The target was TsaE, a bacterial protein of tRNA threonylcarbamoyladenosine biosynthesis: MTAFDLDLPDLDATMRLGAALARRMHVGDVIALHGDLGAGKTELARAIIRAAMGDGELIVPSPTFTLVETYDTPAGAIWHFDLYRIDTPDQVWELGLEEALADGVTLIEWPQRLGGLLPARRLDLTLSIAAADALRGSLSGDATWVRRLEALAAELTHG

The starting design was a minibinder of 79 residues: PSLREVEYTFADMLRRAIPEFRGNLYALNVFRFALFAALDAFKAGKTEREVYRILYDNLQGLPKEIQRRIRRIVEEVLQ

Predicted starting complex, target first:
Amino acid sequence: MTAFDLDLPDLDATMRLGAALARRMHVGDVIALHGDLGAGKTELARAIIRAAMGDGELIVPSPTFTLVETYDTPAGAIWHFDLYRIDTPDQVWELGLEEALADGVTLIEWPQRLGGLLPARRLDLTLSIAAADALRGSLSGDATWVRRLEALAAELTHG
Amino acid sequence: PSLREVEYTFADMLRRAIPEFRGNLYALNVFRFALFAALDAFKAGKTEREVYRILYDNLQGLPKEIQRRIRRIVEEVLQ
């Protein structure tokens, strides 16, 4: 599968990644956000949502405790899940995952909690701490993401 | 406060802790688990005093300096 890595030295880099993703998302897309607590998953999700809403100051609360938050954007709904606390994968149906997959873009933190319910057609985005103030991202997607990943790499790694 | 309000309050506490404790994943995870324990206590009908006692009890494994910094974050959000 095609993948590329990038450095995220500060919040501005995370915001640029989020905006670039928001411009290339389509209804039915799933973006699986991997990484430990503090690795920037929620900040990246916030950047994506703010860019899609056209509002850089939008309040985007973490779904860590609510499990799901939804946003009606001009390009369609965004569903932001944090699945850390779910007990079984099937709980996601009660949270609205079926509707999210049909009618919106789905951002999933802690996607491993879904096990076999995690859609095969997705973008996997892994964030890790590279240094005290810097992050590193790794993007890998299925066939539907190949050309978009090429465009993202061209935009974000060479300008 | 409603369940939704408590959930948002706890999310704000964790959000504020992340930049202070970036690079200390252990402390962040302990705080997150303490917040989940406190939320479970709230859902079970415990008093506010008991909820925050449970939160702070779950921090006892952390160094005292770290516990004090977390308590300050909690108090600032609750003001």

The site on TsaE was built mostly from loops, which carried Asp36 to Gly38, Pro61, Ser62, Thr64 to Thr66, Tyr84, Arg85, Trp110 and Ala132. A helix contributed Arg46, and strands contributed Glu69 and Ile129. All structures and effects on binding described here were estimates from a structure prediction model, and none was measured.

Each mutant was made from the current lead, the best design up to that point, and compared with it. The starting design held that role at first, although the model could not place it on the target with confidence.

## Mutant 1: His36

For the edit of binder phenylalanine 36 to histidine, the model expected binding to fall. A hydrophobic ring in the second helix became a smaller, more polar one. Neither design had a reliable pose, so no particular contact could explain the result.

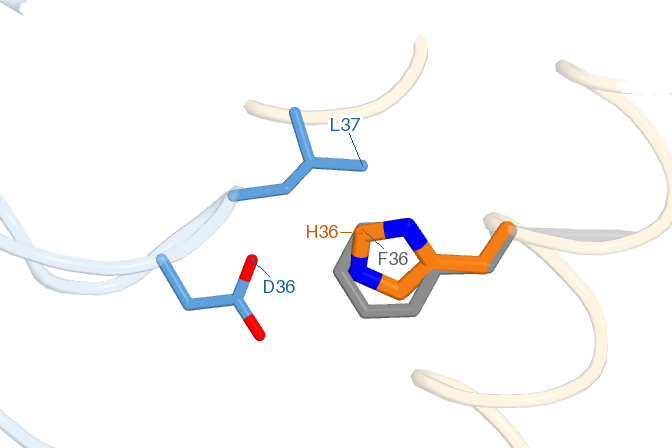
Phenylalanine 36 (gray) to histidine (orange), with target Asp36 and Leu37 in blue and the old binder laid onto the new pose. Here and below, any dashes link polar atoms that lie close in one sampled model; the text follows the consensus of the predictions, so the two can differ.

## Mutant 2: Gln36

The predicted effect of changing phenylalanine 36 to glutamine was detrimental. A flexible amide offered less nonpolar surface than the ring, but with the binder's placement still uncertain, the cause remained open.

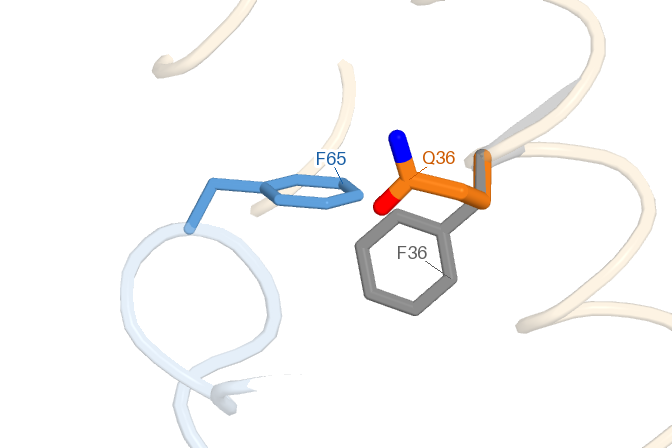
Phenylalanine 36 to glutamine near target Phe65, with the old binder superimposed on the new pose.

## Mutant 3: His7

Changing glutamate 7 to histidine, in the binder's first helix, was predicted to weaken binding. The edit exchanged a negative charge for a largely neutral ring. No dependable pose emerged from which to read a reason.

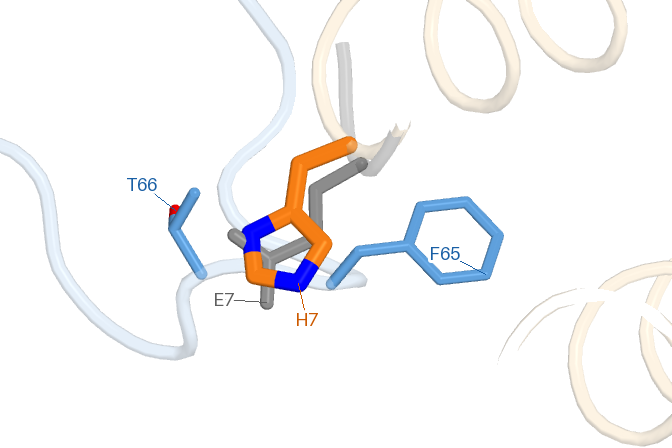
Glutamate 7 to histidine, with target Phe65 and Thr66.

## Mutant 4: His18

For isoleucine 18 to histidine, the model expected binding to decline. The first helix lost a branched hydrocarbon side chain and gained a polar ring. The complex was again too uncertain for contacts to be assigned.

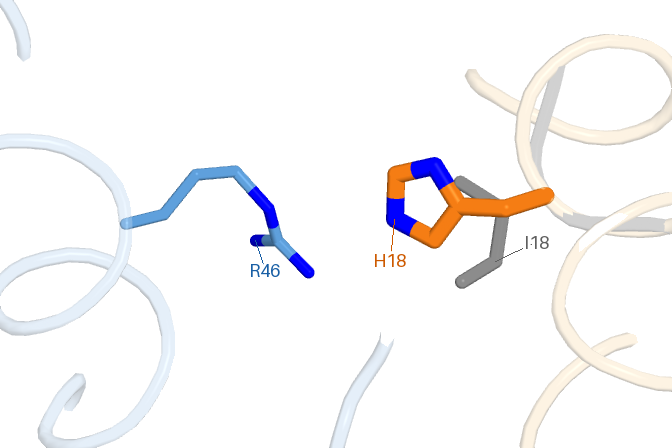
Isoleucine 18 to histidine near target Arg46, with the old binder laid onto the new pose.

## Mutant 5: Trp36

The computed effect of phenylalanine 36 to tryptophan was unfavorable. The pose stayed unresolved, but the result suggested that a larger aromatic group was no substitute for phenylalanine, any more than the polar replacements had been.

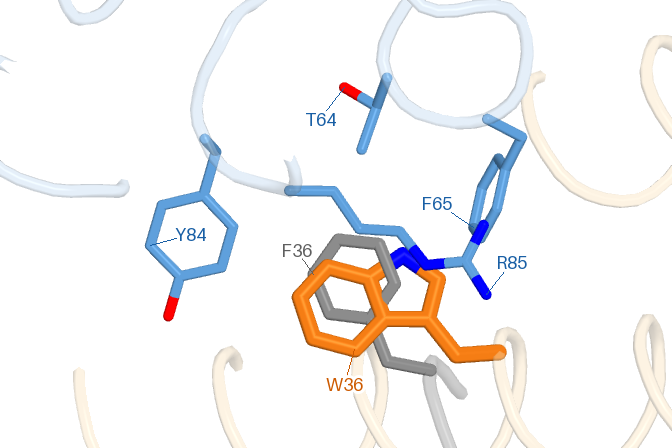
Phenylalanine 36 to tryptophan, with target Thr64, Phe65, Tyr84 and Arg85.

## Mutant 6: Asp35

Changing leucine 35 to aspartate weakened predicted binding. Aspartate is charged and forms helices less readily than leucine, and either property could have mattered in the second helix. Without a trustworthy pose, the two could not be told apart. The starting design remained the current lead.

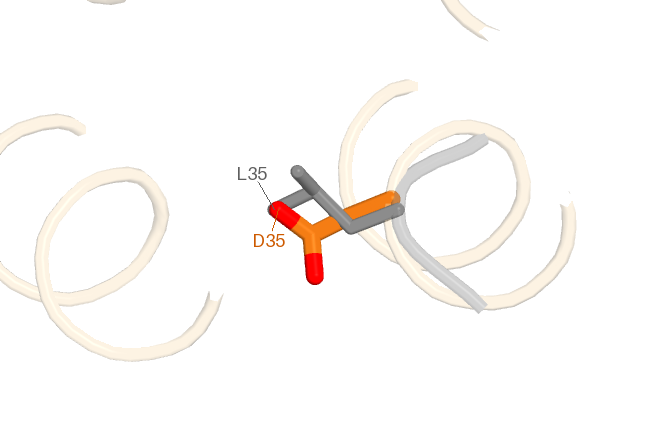
Leucine 35 to aspartate, with the old binder laid onto the new pose and no target residue near enough to draw.

## Mutant 7: Gln7

For glutamate 7 to glutamine, the model expected binding to rise sharply. The binder now took up a defined pose, in which Gln7 formed a hydrogen bond to the backbone of target Phe65 and lay against Phe65 and Thr66.

Glutamine has nearly the shape of glutamate, but it is neutral and can donate hydrogen bonds as well as accept them. Because histidine had also removed the charge and had fared worse, the gain probably depended on the reach and bonding geometry of the amide. This mutant became the current lead.

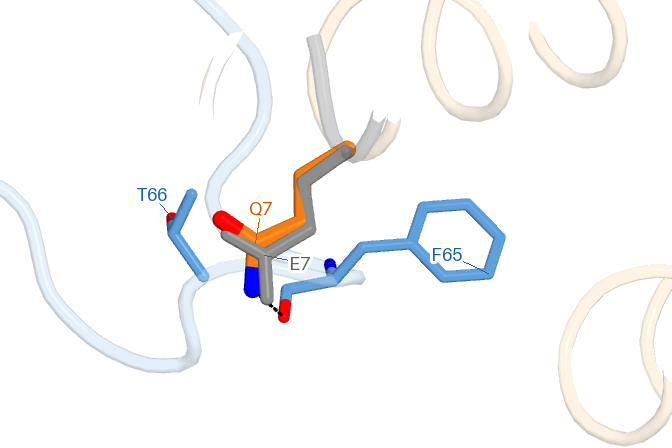
Glutamate 7 to glutamine, with target Phe65 and Thr66.

## Mutant 8: Glu29

The predicted effect of asparagine 29 to glutamate was strongly detrimental. Asn29, in the second helix, had only grazed target Leu37, whereas Glu29 formed a hydrogen bond with target Tyr84. Elsewhere, binder Arg32 lost its own hydrogen bond to Tyr84, and binder Arg22 lost its bond to the backbone of target Ala132. The new interaction apparently came at the expense of more valuable ones, and Asn29 was kept.

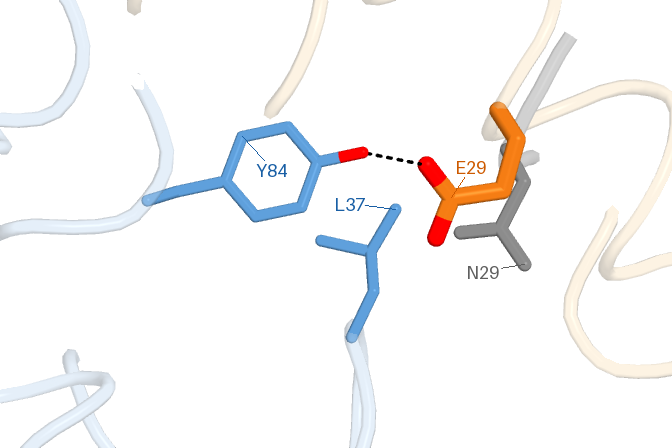
Asparagine 29 to glutamate, with target Leu37 and Tyr84.

## Mutant 9: Thr25

Changing leucine 25 to threonine was predicted to weaken binding. Leu25, early in the second helix, had rested against target Asp36 and Leu37, while Thr25 made no lasting contact. The shorter, more polar side chain presumably could not cover this loop, and the edit was dropped.

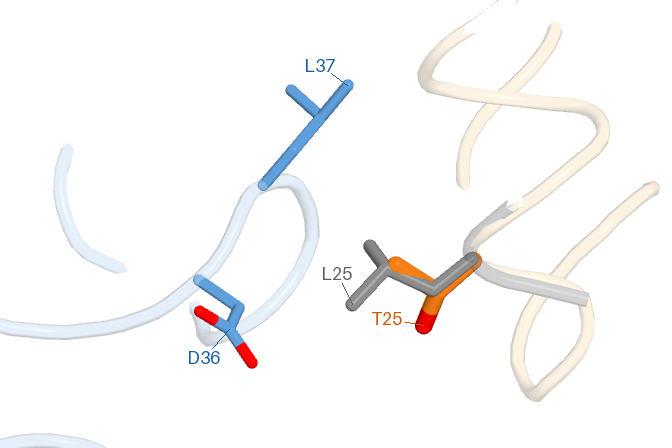
Leucine 25 to threonine, with target Asp36 and Leu37.

## Mutant 10: Arg10

For phenylalanine 10 to arginine, the model expected binding to fall steeply. Phe10, in the first helix, had packed against target Phe65, and with arginine in its place the binder could no longer be positioned reliably. A likely reason was that a charged, strongly hydrated group made a poor replacement in a contact between nonpolar rings. Phe10 was retained.

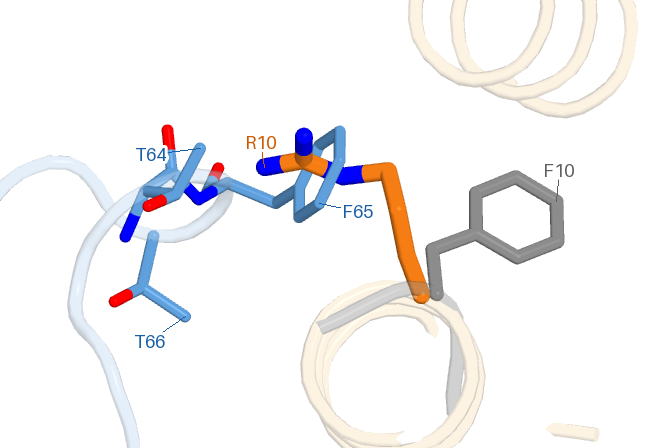
Phenylalanine 10 to arginine near target Thr64, Phe65 and Thr66, with the mutant laid onto the earlier design's pose.

## Mutant 11: Tyr36

The modelled effect of phenylalanine 36 to tyrosine was highly unfavorable. In the current lead, Phe36 sat among target Thr64, Phe65, Tyr84 and Arg85. Tyr36 still packed against Phe65, Tyr84 and Arg85, but met Thr64 through a hydrogen bond to its backbone. Binder Phe33 came to rest on Tyr84, while binder Arg22 lost its hydrogen bond to the backbone of target Ala132.

Accommodating the hydroxyl may have shifted the binder, although the contacts did not fully explain so large a loss. Together with the histidine, glutamine and tryptophan mutants, this pointed to a preference for a plain phenyl ring, and Phe36 stayed.

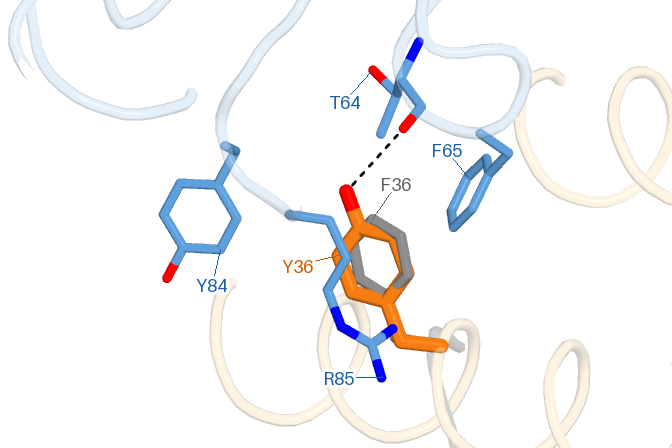
Phenylalanine 36 to tyrosine, with target Thr64, Phe65, Tyr84 and Arg85.

## Mutant 12: Ile39

Changing leucine 39 to isoleucine weakened computed binding. Leu39, in the second helix, had packed against target Phe65, which Ile39 scarcely reached. The two residues are isomers, but isoleucine branches nearer the backbone, so the loss probably reflected a poorer fit to the ring. The current lead was unchanged.

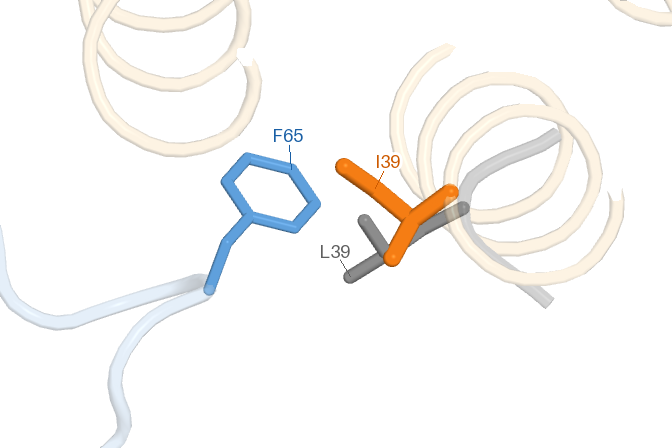
Leucine 39 to isoleucine, with target Phe65.

## Mutant 13: Asp33

For phenylalanine 33 to aspartate, the model expected binding to rise. Phe33, in the second helix, had no consistent partner on the target, whereas Asp33 formed a hydrogen bond with target Tyr84.

A carboxylate is a good acceptor for a tyrosine hydroxyl. Glu29 had reached the same tyrosine while other bonds were lost, but Asp33 left the existing contacts intact, which plausibly accounted for the opposite outcomes. Asp33 joined Gln7 in the current lead.

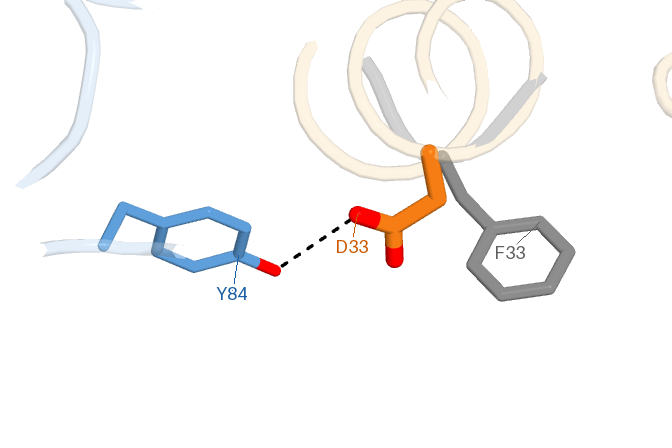
Phenylalanine 33 to aspartate, with target Tyr84.

## Mutant 14: Asp15

The predicted effect of arginine 15 to aspartate was favorable. Arg15, in the first helix, had made no stable contact with the target, while Asp15 formed a salt bridge with target Arg46. Reversing the charge supplied an attraction and may also have relieved repulsion between the arginines. The edit was carried forward with Gln7 and Asp33.

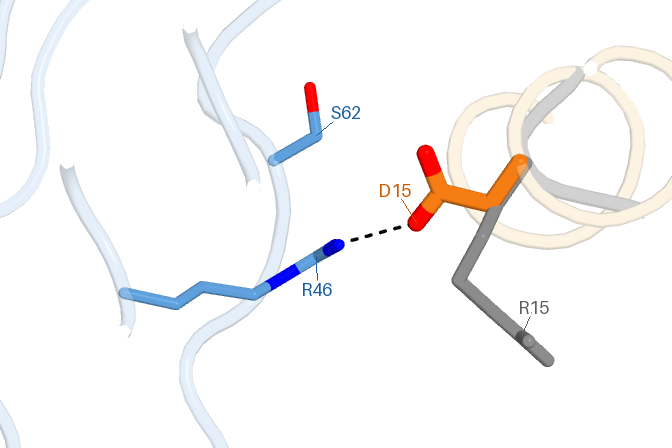
Arginine 15 to aspartate, with target Arg46 and Ser62.

## Mutant 15: Lys32

Changing arginine 32 to lysine was predicted to weaken binding. Arg32, in the second helix, had lain against target Leu37 and Tyr84 and formed a hydrogen bond with the tyrosine. Lysine preserved the packing and the positive charge but lost the bond, which seemed to require the longer reach or geometry of the guanidinium group. Arg32 was kept.

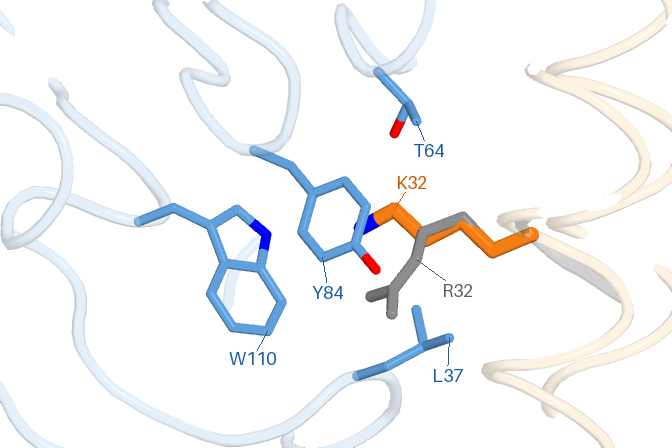
Arginine 32 to lysine, with target Leu37, Thr64, Tyr84 and Trp110.

## Mutant 16: Met39

For leucine 39 to methionine, the model expected binding to hold at about the same level. Met39 packed against target Phe65 as leucine had. Binder Leu14 lost contact with that ring, while binder Arg4 gained contact with target Thr66. Flexible methionine could apparently follow a surface that isoleucine could not, but it offered no clear advantage, and the current lead kept Leu39.

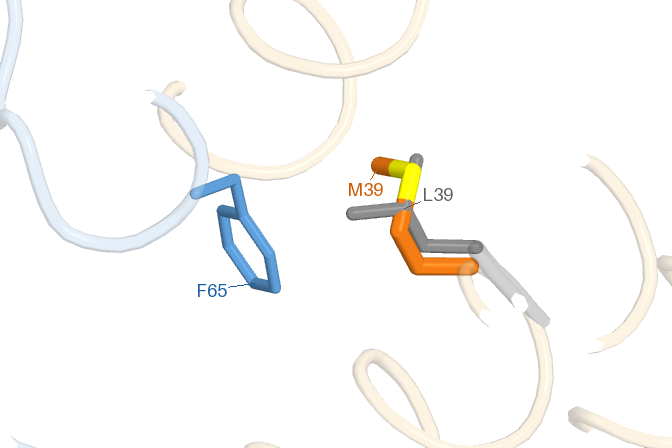
Leucine 39 to methionine, with target Phe65.

## Mutant 17: Met32

The computed effect of arginine 32 to methionine was detrimental. Like lysine, methionine maintained the packing against target Leu37 and Tyr84 without the hydrogen bond to Tyr84. A charged and a neutral replacement had thus both fallen short, supporting the inference that the bond itself mattered. The edit was not retained.

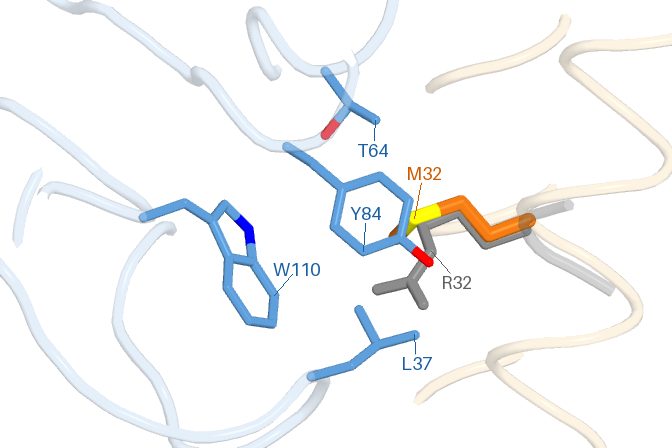
Arginine 32 to methionine, with target Leu37, Thr64, Tyr84 and Trp110.

## Mutant 18: Lys4

Changing arginine 4 to lysine left predicted binding essentially unchanged. Arg4, near the start of the first helix, had formed a salt bridge with target Glu69, whereas Lys4 merely brushed target Thr66. The bridge seemed to contribute little, as is common when water competes for an ion pair. The current lead kept Arg4.

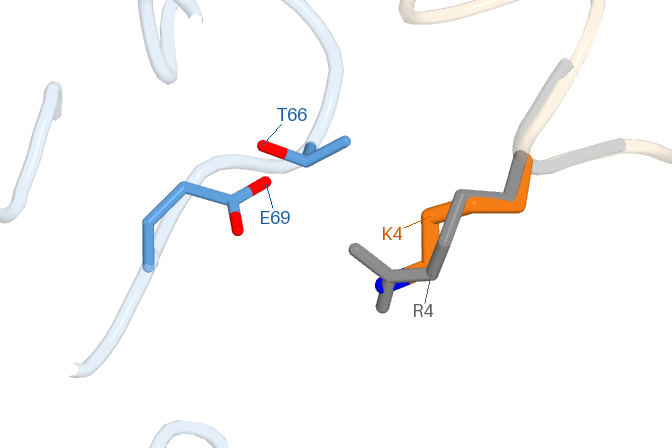
Arginine 4 to lysine, with target Thr66 and Glu69.

## The preferred design and its interface

The best design of the series combined glutamate 7 to glutamine, arginine 15 to aspartate and phenylalanine 33 to aspartate: PSLREVQYTFADMLDRAIPEFRGNLYALNVFRDALFAALDAFKAGKTEREVYRILYDNLQGLPKEIQRRIRRIVEEVLQ

It was predicted to bind far better than the starting design, and its interface was modelled with confidence.

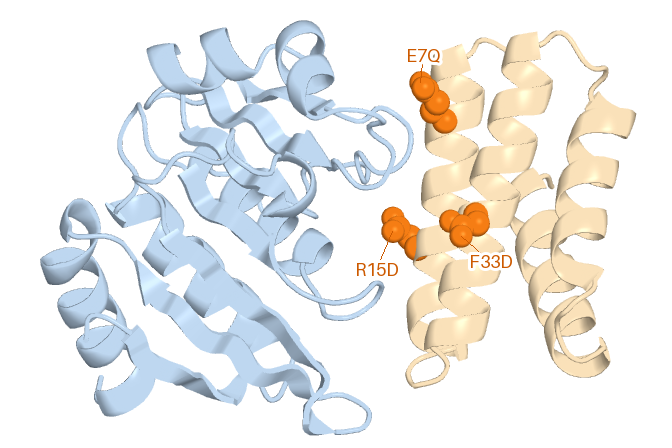
The whole final complex, with the target in pale blue, the binder in pale orange, and binder Gln7, Asp15 and Asp33 as orange spheres.

The predictions favored a binder that surrounded target Phe65 with nonpolar side chains: Phe10, Ala11 and Leu14 from the first helix, and Leu35, Phe36 and Leu39 from the second. Shape mattered within this cluster, with phenylalanine preferred at position 36 and either leucine or methionine accepted at 39. Beside it, the neutral amide of Gln7 bonded to the backbone of Phe65 and gave the largest predicted gain. A further patch formed around target Leu37, covered by binder Leu14, Leu25, Leu28 and Arg32, while binder Ile18 and Arg22 met target Gly38 and Ile129, respectively.

Among the polar positions, the predictions favored arginine at 32 and aspartate at 33 to bond with target Tyr84, and aspartate at 15 to pair with target Arg46. Position 4 tolerated lysine despite the loss of its salt bridge. Binder Asp40 paired with target Arg85, although no mutant tested its contribution.

The predictions argued against glutamate or histidine at position 7, charge at 10 or 35, and polar replacements at 18 or 25. They also disfavored a larger or more polar side chain at 36, branching near the backbone at 39, and glutamate at 29. A new hydrogen bond was associated with better predicted binding only when the bonds already in place survived it.